# Designing a minibinder for ribosomal protein uL13

The target is the bacterial large ribosomal subunit protein uL13.

Target sequence: MKTFTPKPADLTHDWYVIDATDVVLGRLATQAATLLRGKNKPTYAPHADSGNHVIILNADKIALTGNKLGKELYMHSGRPGGLRRDSYAQLLKTNPERIIKSAIKGMLPKNRLAKVQLDRLHIVRGAEHPYAGMKPQVFEIAQVSQQAK

Starting binder: GEEEEFEEDLERFFDISDERFDELWDYMDEMFEEHPELYENIEEVLEIMVEYYDLMMEAVAEGVSEEVLLDLFDELFETVQDFFADEIEELNQ

Folding the sequences together gives this model.
Amino acid sequence: MKTFTPKPADLTHDWYVIDATDVVLGRLATQAATLLRGKNKPTYAPHADSGNHVIILNADKIALTGNKLGKELYMHSGRPGGLRRDSYAQLLKTNPERIIKSAIKGMLPKNRLAKVQLDRLHIVRGAEHPYAGMKPQVFEIAQVSQQAK
Amino acid sequence: GEEEEFEEDLERFFDISDERFDELWDYMDEMFEEHPELYENIEEVLEIMVEYYDLMMEAVAEGVSEEVLLDLFDELFETVQDFFADEIEELNQ
Repeated sequence: MKTFTPKPADLTHDWYVIDATDVVLGRLATQAATLLRGKNKPTYAPHADSGNHVIILNADKIALTGNKLGKELYMHSGRPGGLRRDSYAQLLKTNPERIIKSAIKGMLPKNRLAKVQLDRLHIVRGAEHPYAGMKPQVFEIAQVSQQAK
Repeated sequence: GEEEEFEEDLERFFDISDERFDELWDYMDEMFEEHPELYENIEEVLEIMVEYYDLMMEAVAEGVSEEVLLDLFDELFETVQDFFADEIEELNQ
């Protein structure tokens, strides 16, 4: 397929809101990055700025996954992990924005658009946000990246 | 304290992550330039990256060494390289 290069007037920047409650960090980061890039739009092109605004609610309530990794990491390091996980949970309550932003940054291509895309990310610790005038769409995290081939 | 030590480990992880993900994206951009069809699989690559990022965050929470984190990034690189190699082979069948 030839590269589609939309004109500036064709580029829309919709607003989405995602409730982070009980969503695993990596899953949240990938879906938010997809929306920030505008991959969900028909006018998407890798070098065109068609990205959306993403509002993340309840950022301090991201899921702390169970011990699925704990046994594997224990075999690598020999360290029990319980105390550090309590600190991770506490940090998520006090500074979730840094953790979430870093994860999303890692899921964005290295290019001139990444800074602009990250500027459209809005992380809120509560269930309410100040962007009602933008009429954001609720986006529910689904397993869209588990594609059947 | 423990919270301060964890925050220092997180900041170090963020520095490593920034560097290593930049390197991964440089590699992937080269592959997309040479084999544009691979970009159709970007969602599968992002899922691989999600799985490894979650593993790395759990590793930081467990207090593992930087060497383990770097090993996880190496495994991520190899996994993406193998995925692209398999996809290129299928295109050439």

Every structure and binding effect here is computed; none is measured.

## The binder's first two helices

We begin with phenylalanine 14 to lysine, in binder helix 1, where the ring rests against target Arg98, Ile99 and Ser102. The variant is predicted to bind worse, and the starting binder remains our working design. No reliable pose emerges. Lysine probably covers Ile99 poorly while bringing positive charge near Arg98.

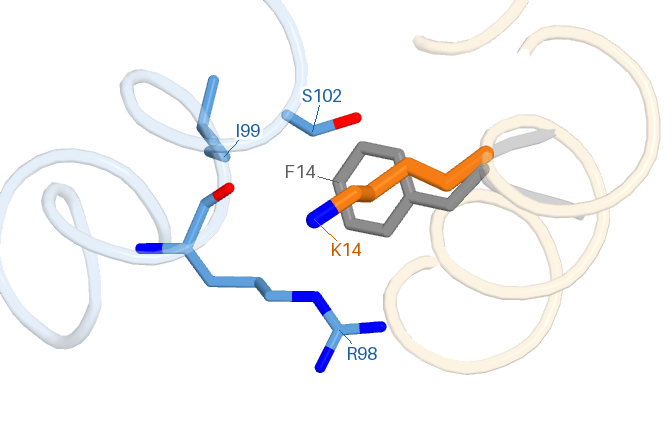
Phenylalanine 14 to lysine, overlaid on the earlier pose by target Arg98, Ile99 and Ser102, with the old side chain gray, the new orange and the target blue. These views use one predicted model apiece and draw its polar contacts as dashes; the text follows the consensus of the predictions, so the two can differ.

Round two combines phenylalanine 6 to leucine, valine 50 to methionine, tyrosine 53 to threonine and glutamate 62 to aspartate. The originals meet the target around Tyr88, Thr30, Ala103 and Gly81, respectively. Predicted affinity hardly moves, so we keep the working design. Leu6 reaches target Arg84 and Met50 reaches Arg27, while the shorter Thr53 and Asp62 lose their hydrogen bonds. Gains and losses may cancel.

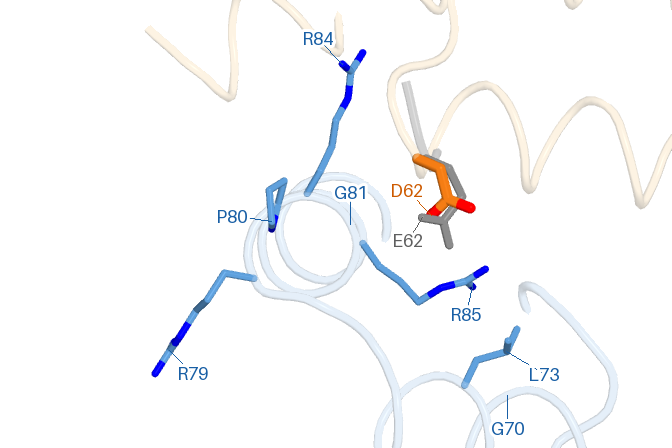
Glutamate 62 to aspartate, near target Leu73, Gly81 and Arg84.

Next come glutamate 3 to aspartate, aspartate 29 to glutamate, asparagine 41 to leucine and alanine 61 to glutamine. Ala61 sits against target Tyr88; the others make little or no contact. The set is computed to be unfavorable and is dropped. Its placement is uncertain, though polar glutamine may suit the Tyr88 ring poorly.

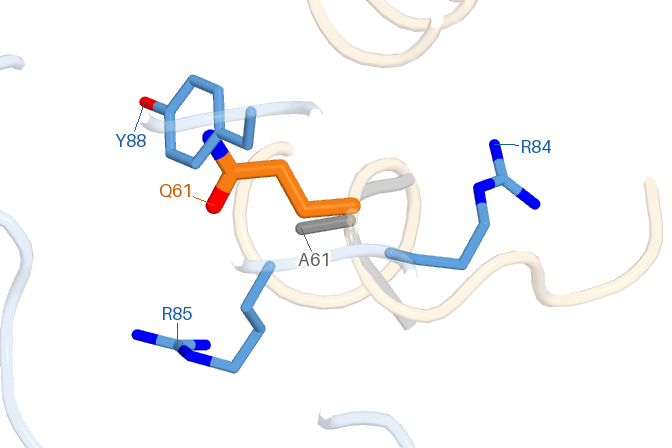
Alanine 61 to glutamine, overlaid on the earlier pose by target Arg84, Arg85 and Tyr88.

Round four tries aspartate 9 to asparagine, phenylalanine 14 to proline, glutamate 58 to aspartate and alanine 59 to glutamate. On the target, Asp9 pairs with Arg84, Phe14 covers Ile99, Glu58 hydrogen-bonds to Thr65 and Ala59 touches Leu73. Predicted affinity decreases, and we discard the set. There is no dependable pose, but proline inside a helix is a natural suspect.

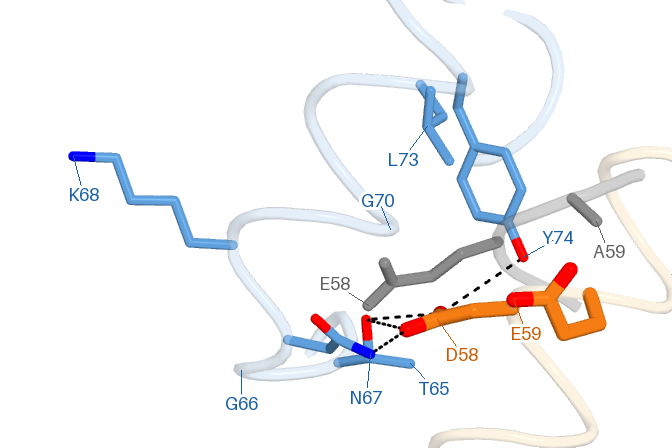
Glutamate 58 to aspartate and alanine 59 to glutamate, near target Thr65 and Leu73.

## Around target Gly26 and Thr30

Now take aspartate 22 to phenylalanine, valine 50 to tyrosine, valine 60 to leucine and glycine 63 to tyrosine. Val50 nestles against target Gly26, Thr30 and Met107; Asp22 touches Lys110, Val60 grazes Arg84, and the Gly63 backbone bonds to Arg79. This variant is inferior by the score and is set aside. Every side chain grows, so crowding is plausible, but we have no trustworthy pose to check.

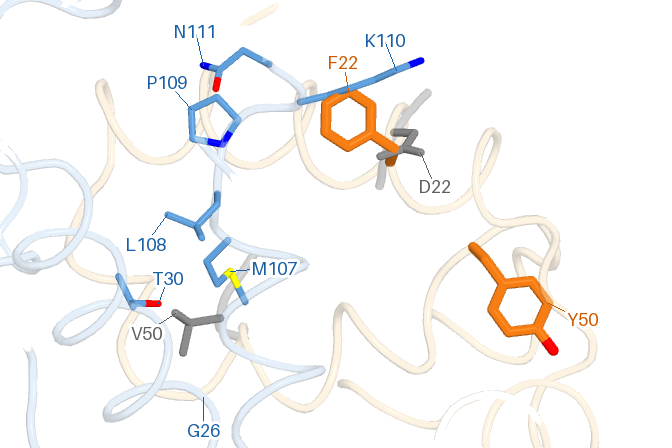
Valine 50 to tyrosine and aspartate 22 to phenylalanine, overlaid on the earlier pose by target Gly26, Thr30 and Lys110.

Round six brings phenylalanine 6 to leucine, leucine 10 to tyrosine, phenylalanine 21 to glutamate and leucine 46 to tyrosine. Phe6 and Leu10 share target Leu91, Phe21 lies over Gly106, and Leu46 meets Thr30. The combination is predicted to bind worse and is not kept. Its pose is unresolved; burying a charge against Gly106 could be costly.

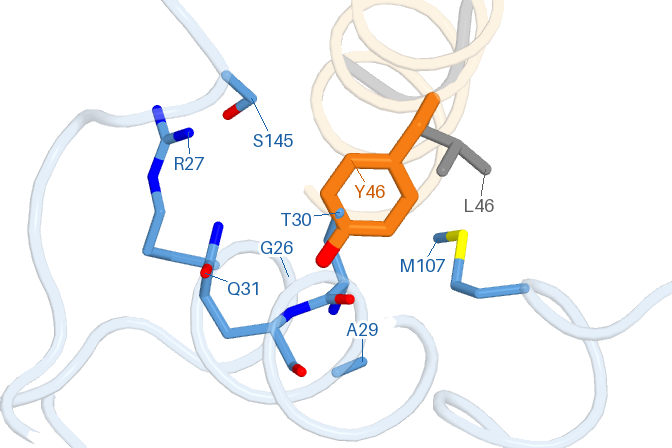
Leucine 46 to tyrosine, overlaid on the earlier pose by target Gly26, Thr30 and Met107.

Then we try aspartate 54 to glutamine alone, at a residue that hydrogen-bonds to the target's Gly26 backbone. The score is essentially level, and Asp54 stays. Yet the variant cannot be placed with confidence, so this is weak evidence that glutamine is tolerated.

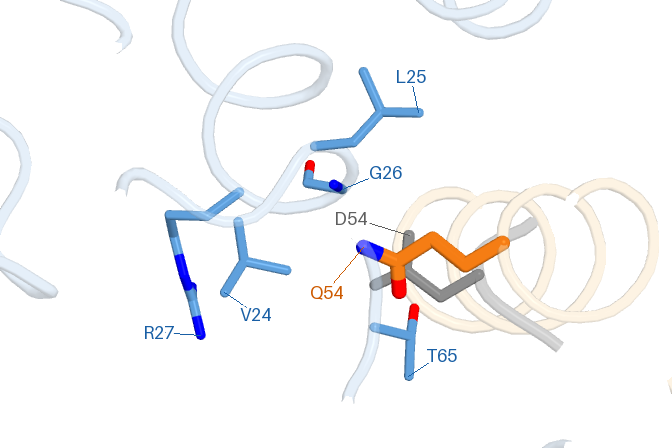
Aspartate 54 to glutamine, near target Leu25, Gly26 and Arg27.

## Target Tyr88 and its neighbors

Round eight is alanine 61 to isoleucine, late in helix 2, where a lone methyl group touches target Tyr88. Predicted affinity increases sharply, and this becomes the working design. Ile61 contacts target Arg84 and Arg85 as well as Tyr88. The branched hydrocarbon likely fills space that alanine leaves empty, outweighing the contacts lost by binder Phe6 with Leu91 and binder Val64 with Ser77.

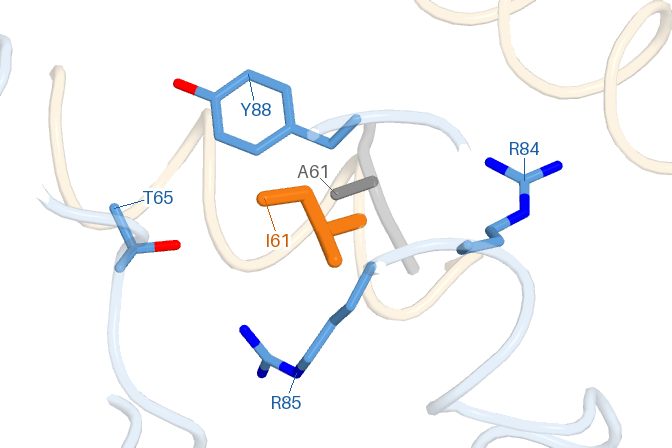
Alanine 61 to isoleucine, among target Arg84, Arg85 and Tyr88.

From there we test phenylalanine 14 to tryptophan, glutamate 43 to lysine, leucine 46 to serine and glutamate 75 to glycine. Phe14 still covers target Ile99, Glu43 and Leu46 skim Arg37, and Glu75 has no lasting partner. The result is far inferior by the score and is rejected. No pose is convincing; tryptophan may be too large, or lysine repelled by the basic surface.

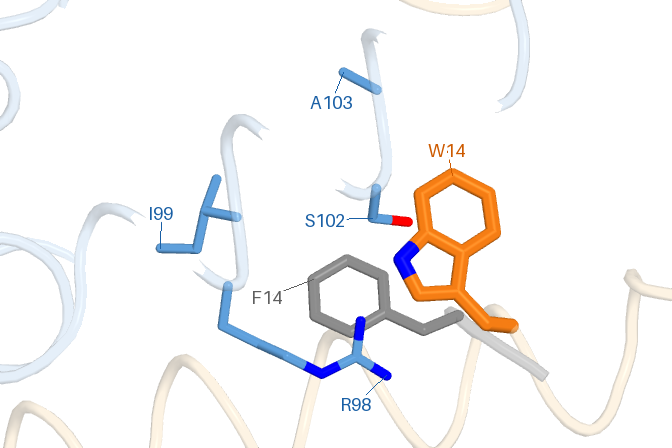
Phenylalanine 14 to tryptophan, overlaid on the earlier pose by target Arg98, Ile99 and Ser102.

Round ten is phenylalanine 6 to glutamine, replacing a ring that leans on target Arg84, Ser87 and Tyr88. The substitution is computed to be unfavorable, so Phe6 stays. Gln6 touches only target Leu91, and binder Val60 loses its backbone bond to Arg84. Despite new contacts elsewhere, this patch seems to prefer a nonpolar partner.

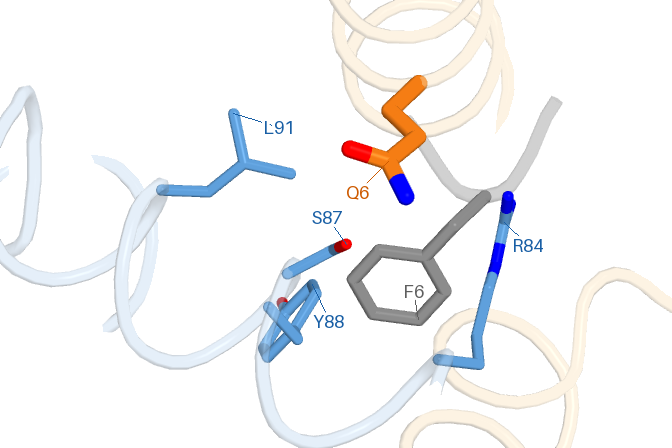
Phenylalanine 6 to glutamine, near target Arg84, Ser87, Tyr88 and Leu91.

## The edges of the interface

Consider isoleucine 42 to glutamate, in helix 2, where isoleucine only brushes target Lys39. The variant is predicted to bind much better, and we carry it forward. Glu42 forms salt bridges with target Arg37 and Lys39, although binder Tyr39 gives up its bond to Arg37. Placing an acid between basic side chains probably explains the gain.

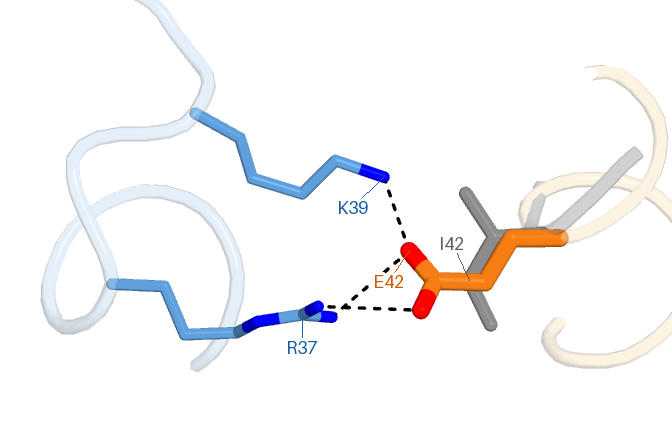
Isoleucine 42 to glutamate, beside target Arg37 and Lys39.

Round twelve joins glutamate 3 to tyrosine, phenylalanine 6 to leucine, aspartate 29 to tryptophan and methionine 57 to phenylalanine. Glu3 and Asp29 scarcely reach the target, Phe6 lies by its Tyr88, and Met57 touches its Leu25 and Tyr88. The set is superior by the score and becomes the working design.

Tyr3 now lies along target Ser87, Gln90 and Leu91 and hydrogen-bonds to Thr94. Trp29 meets target Pro46 and Pro109, Phe57 adds Leu64 and Ile99, and Leu6 keeps its predecessor's partners. The new rings plausibly bury more surface, but we cannot credit any single substitution.

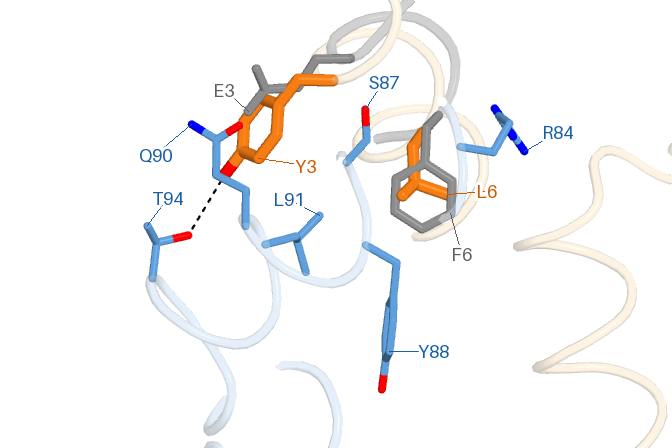
Phenylalanine 6 to leucine and glutamate 3 to tyrosine, along target Ser87, Tyr88, Leu91 and Thr94.

## Target Ile99, Arg84 and Tyr74

Next are phenylalanine 14 to glutamine, glutamate 43 to glutamine, glutamate 51 to tyrosine and phenylalanine 57 to glutamine. Both rings contact target Ile99, while the glutamates are largely free. Predicted affinity decreases steeply, and the set is dropped. We get no reliable pose, but stripping the nonpolar cover from Ile99 is a likely cause.

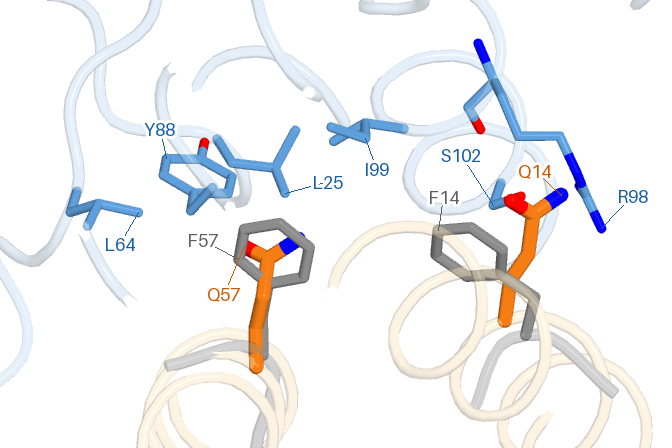
Phenylalanines 14 and 57 to glutamine, overlaid on the earlier pose by target Leu25, Tyr88 and Ile99.

Round fourteen tries aspartate 9 to proline, phenylalanine 14 to methionine, tyrosine 39 to lysine and leucine 72 to phenylalanine. The originals engage target Arg84, Ile99, Tyr44 and Tyr74, respectively. This variant is predicted to bind worse and is not adopted. Met14 retains the ring's partners and Phe72 shifts to target Leu73 and His76, but Pro9 and Lys39 on the binder lose contact. The missing salt bridge and hydrogen bond may be responsible.

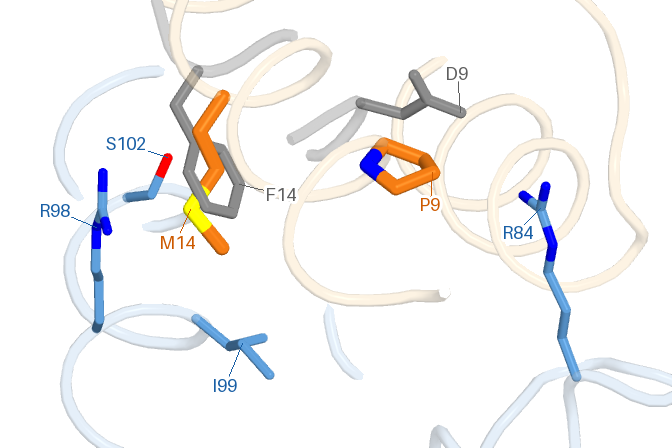
Phenylalanine 14 to methionine and aspartate 9 to proline, near target Arg84 and Ile99.

Now comes aspartate 9 to glutamate alone, at the salt bridge with target Arg84. The computed effect is negligible, and Asp9 remains. Glu9 makes the same bridge, suggesting that either length of acid serves.

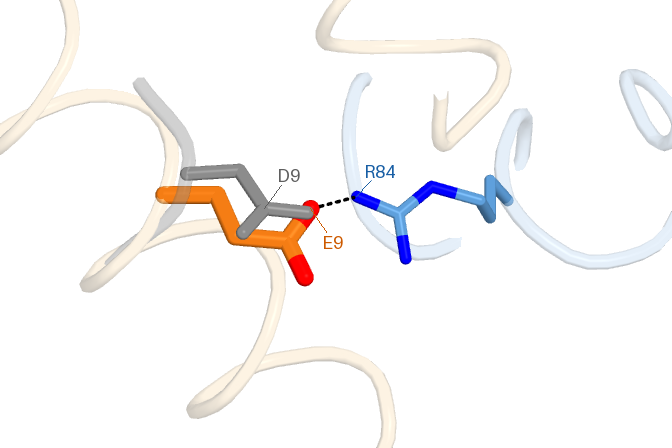
Aspartate 9 to glutamate, facing target Arg84.

Round sixteen combines phenylalanine 21 to alanine, glutamate 51 to leucine, leucine 55 to glutamine and glutamate 75 to isoleucine. Phe21 covers target Gly106 and Leu55 rests on Tyr74; neither glutamate has a steady partner. The set is computed to be strongly unfavorable and is discarded. Its pose is uncertain, though the loss of nonpolar packing would fit.

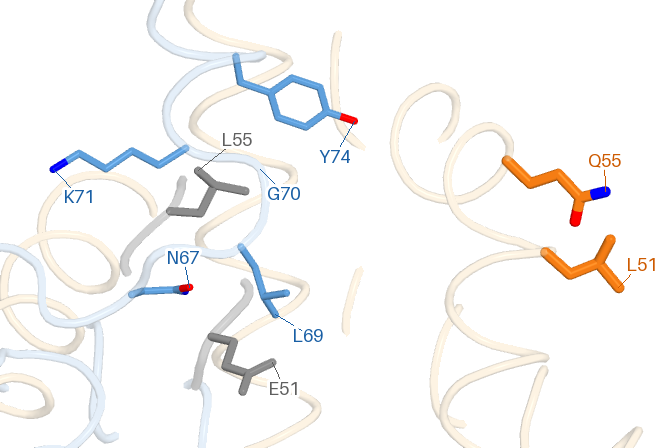
Leucine 55 to glutamine and glutamate 51 to leucine, overlaid on the earlier pose by target Leu69 and Tyr74.

## What uL13 wants from a binder

The best design comes from round twelve and carries Tyr3, Leu6, Trp29, Glu42, Phe57 and Ile61. It is predicted to bind far better than the start, with a confidently modelled interface.

Final binder: GEYEELEEDLERFFDISDERFDELWDYMWEMFEEHPELYENEEEVLEIMVEYYDLMFEAVIEGVSEEVLLDLFDELFETVQDFFADEIEELNQ

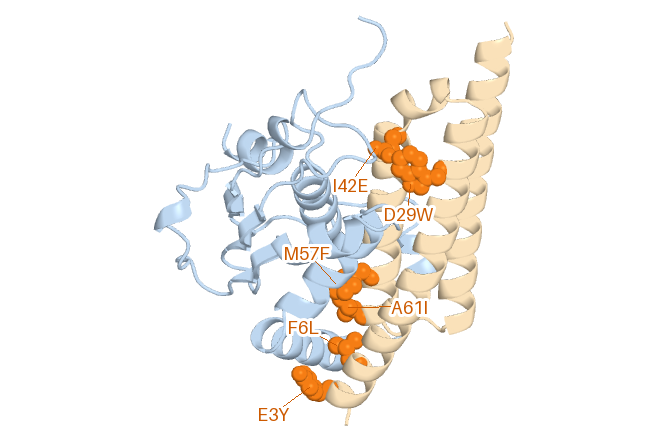
The final complex, with the target pale blue, the binder pale orange and the changed side chains as orange spheres.

The predictions favor a nonpolar center: binder Leu6, Phe57 and Ile61 around target Tyr88, and Phe14 over Ile99. Binder Phe21, Trp25 and Tyr53 cover the target's stretch from Ala103 to Pro109, although none is tested alone. Tyr3 and Trp29 extend the aromatic contact outward.

Around that center, the predictions favor acids facing the target's basic residues. Glu42, with target Arg37 and Lys39, is the clearest case. The model also pairs binder Asp9 with Arg84, Glu11 with Arg98, Asp18 with Lys105, Asp22 with Lys110, Glu47 with Arg27 and Glu62 with Arg85.

They argue against lysine at binder position 14 and glutamine at 6. More tentatively, since these come in groups, they disfavor prolines within helix 1, small or polar replacements for Phe21 and Phe57, and bulky rings facing target Thr30.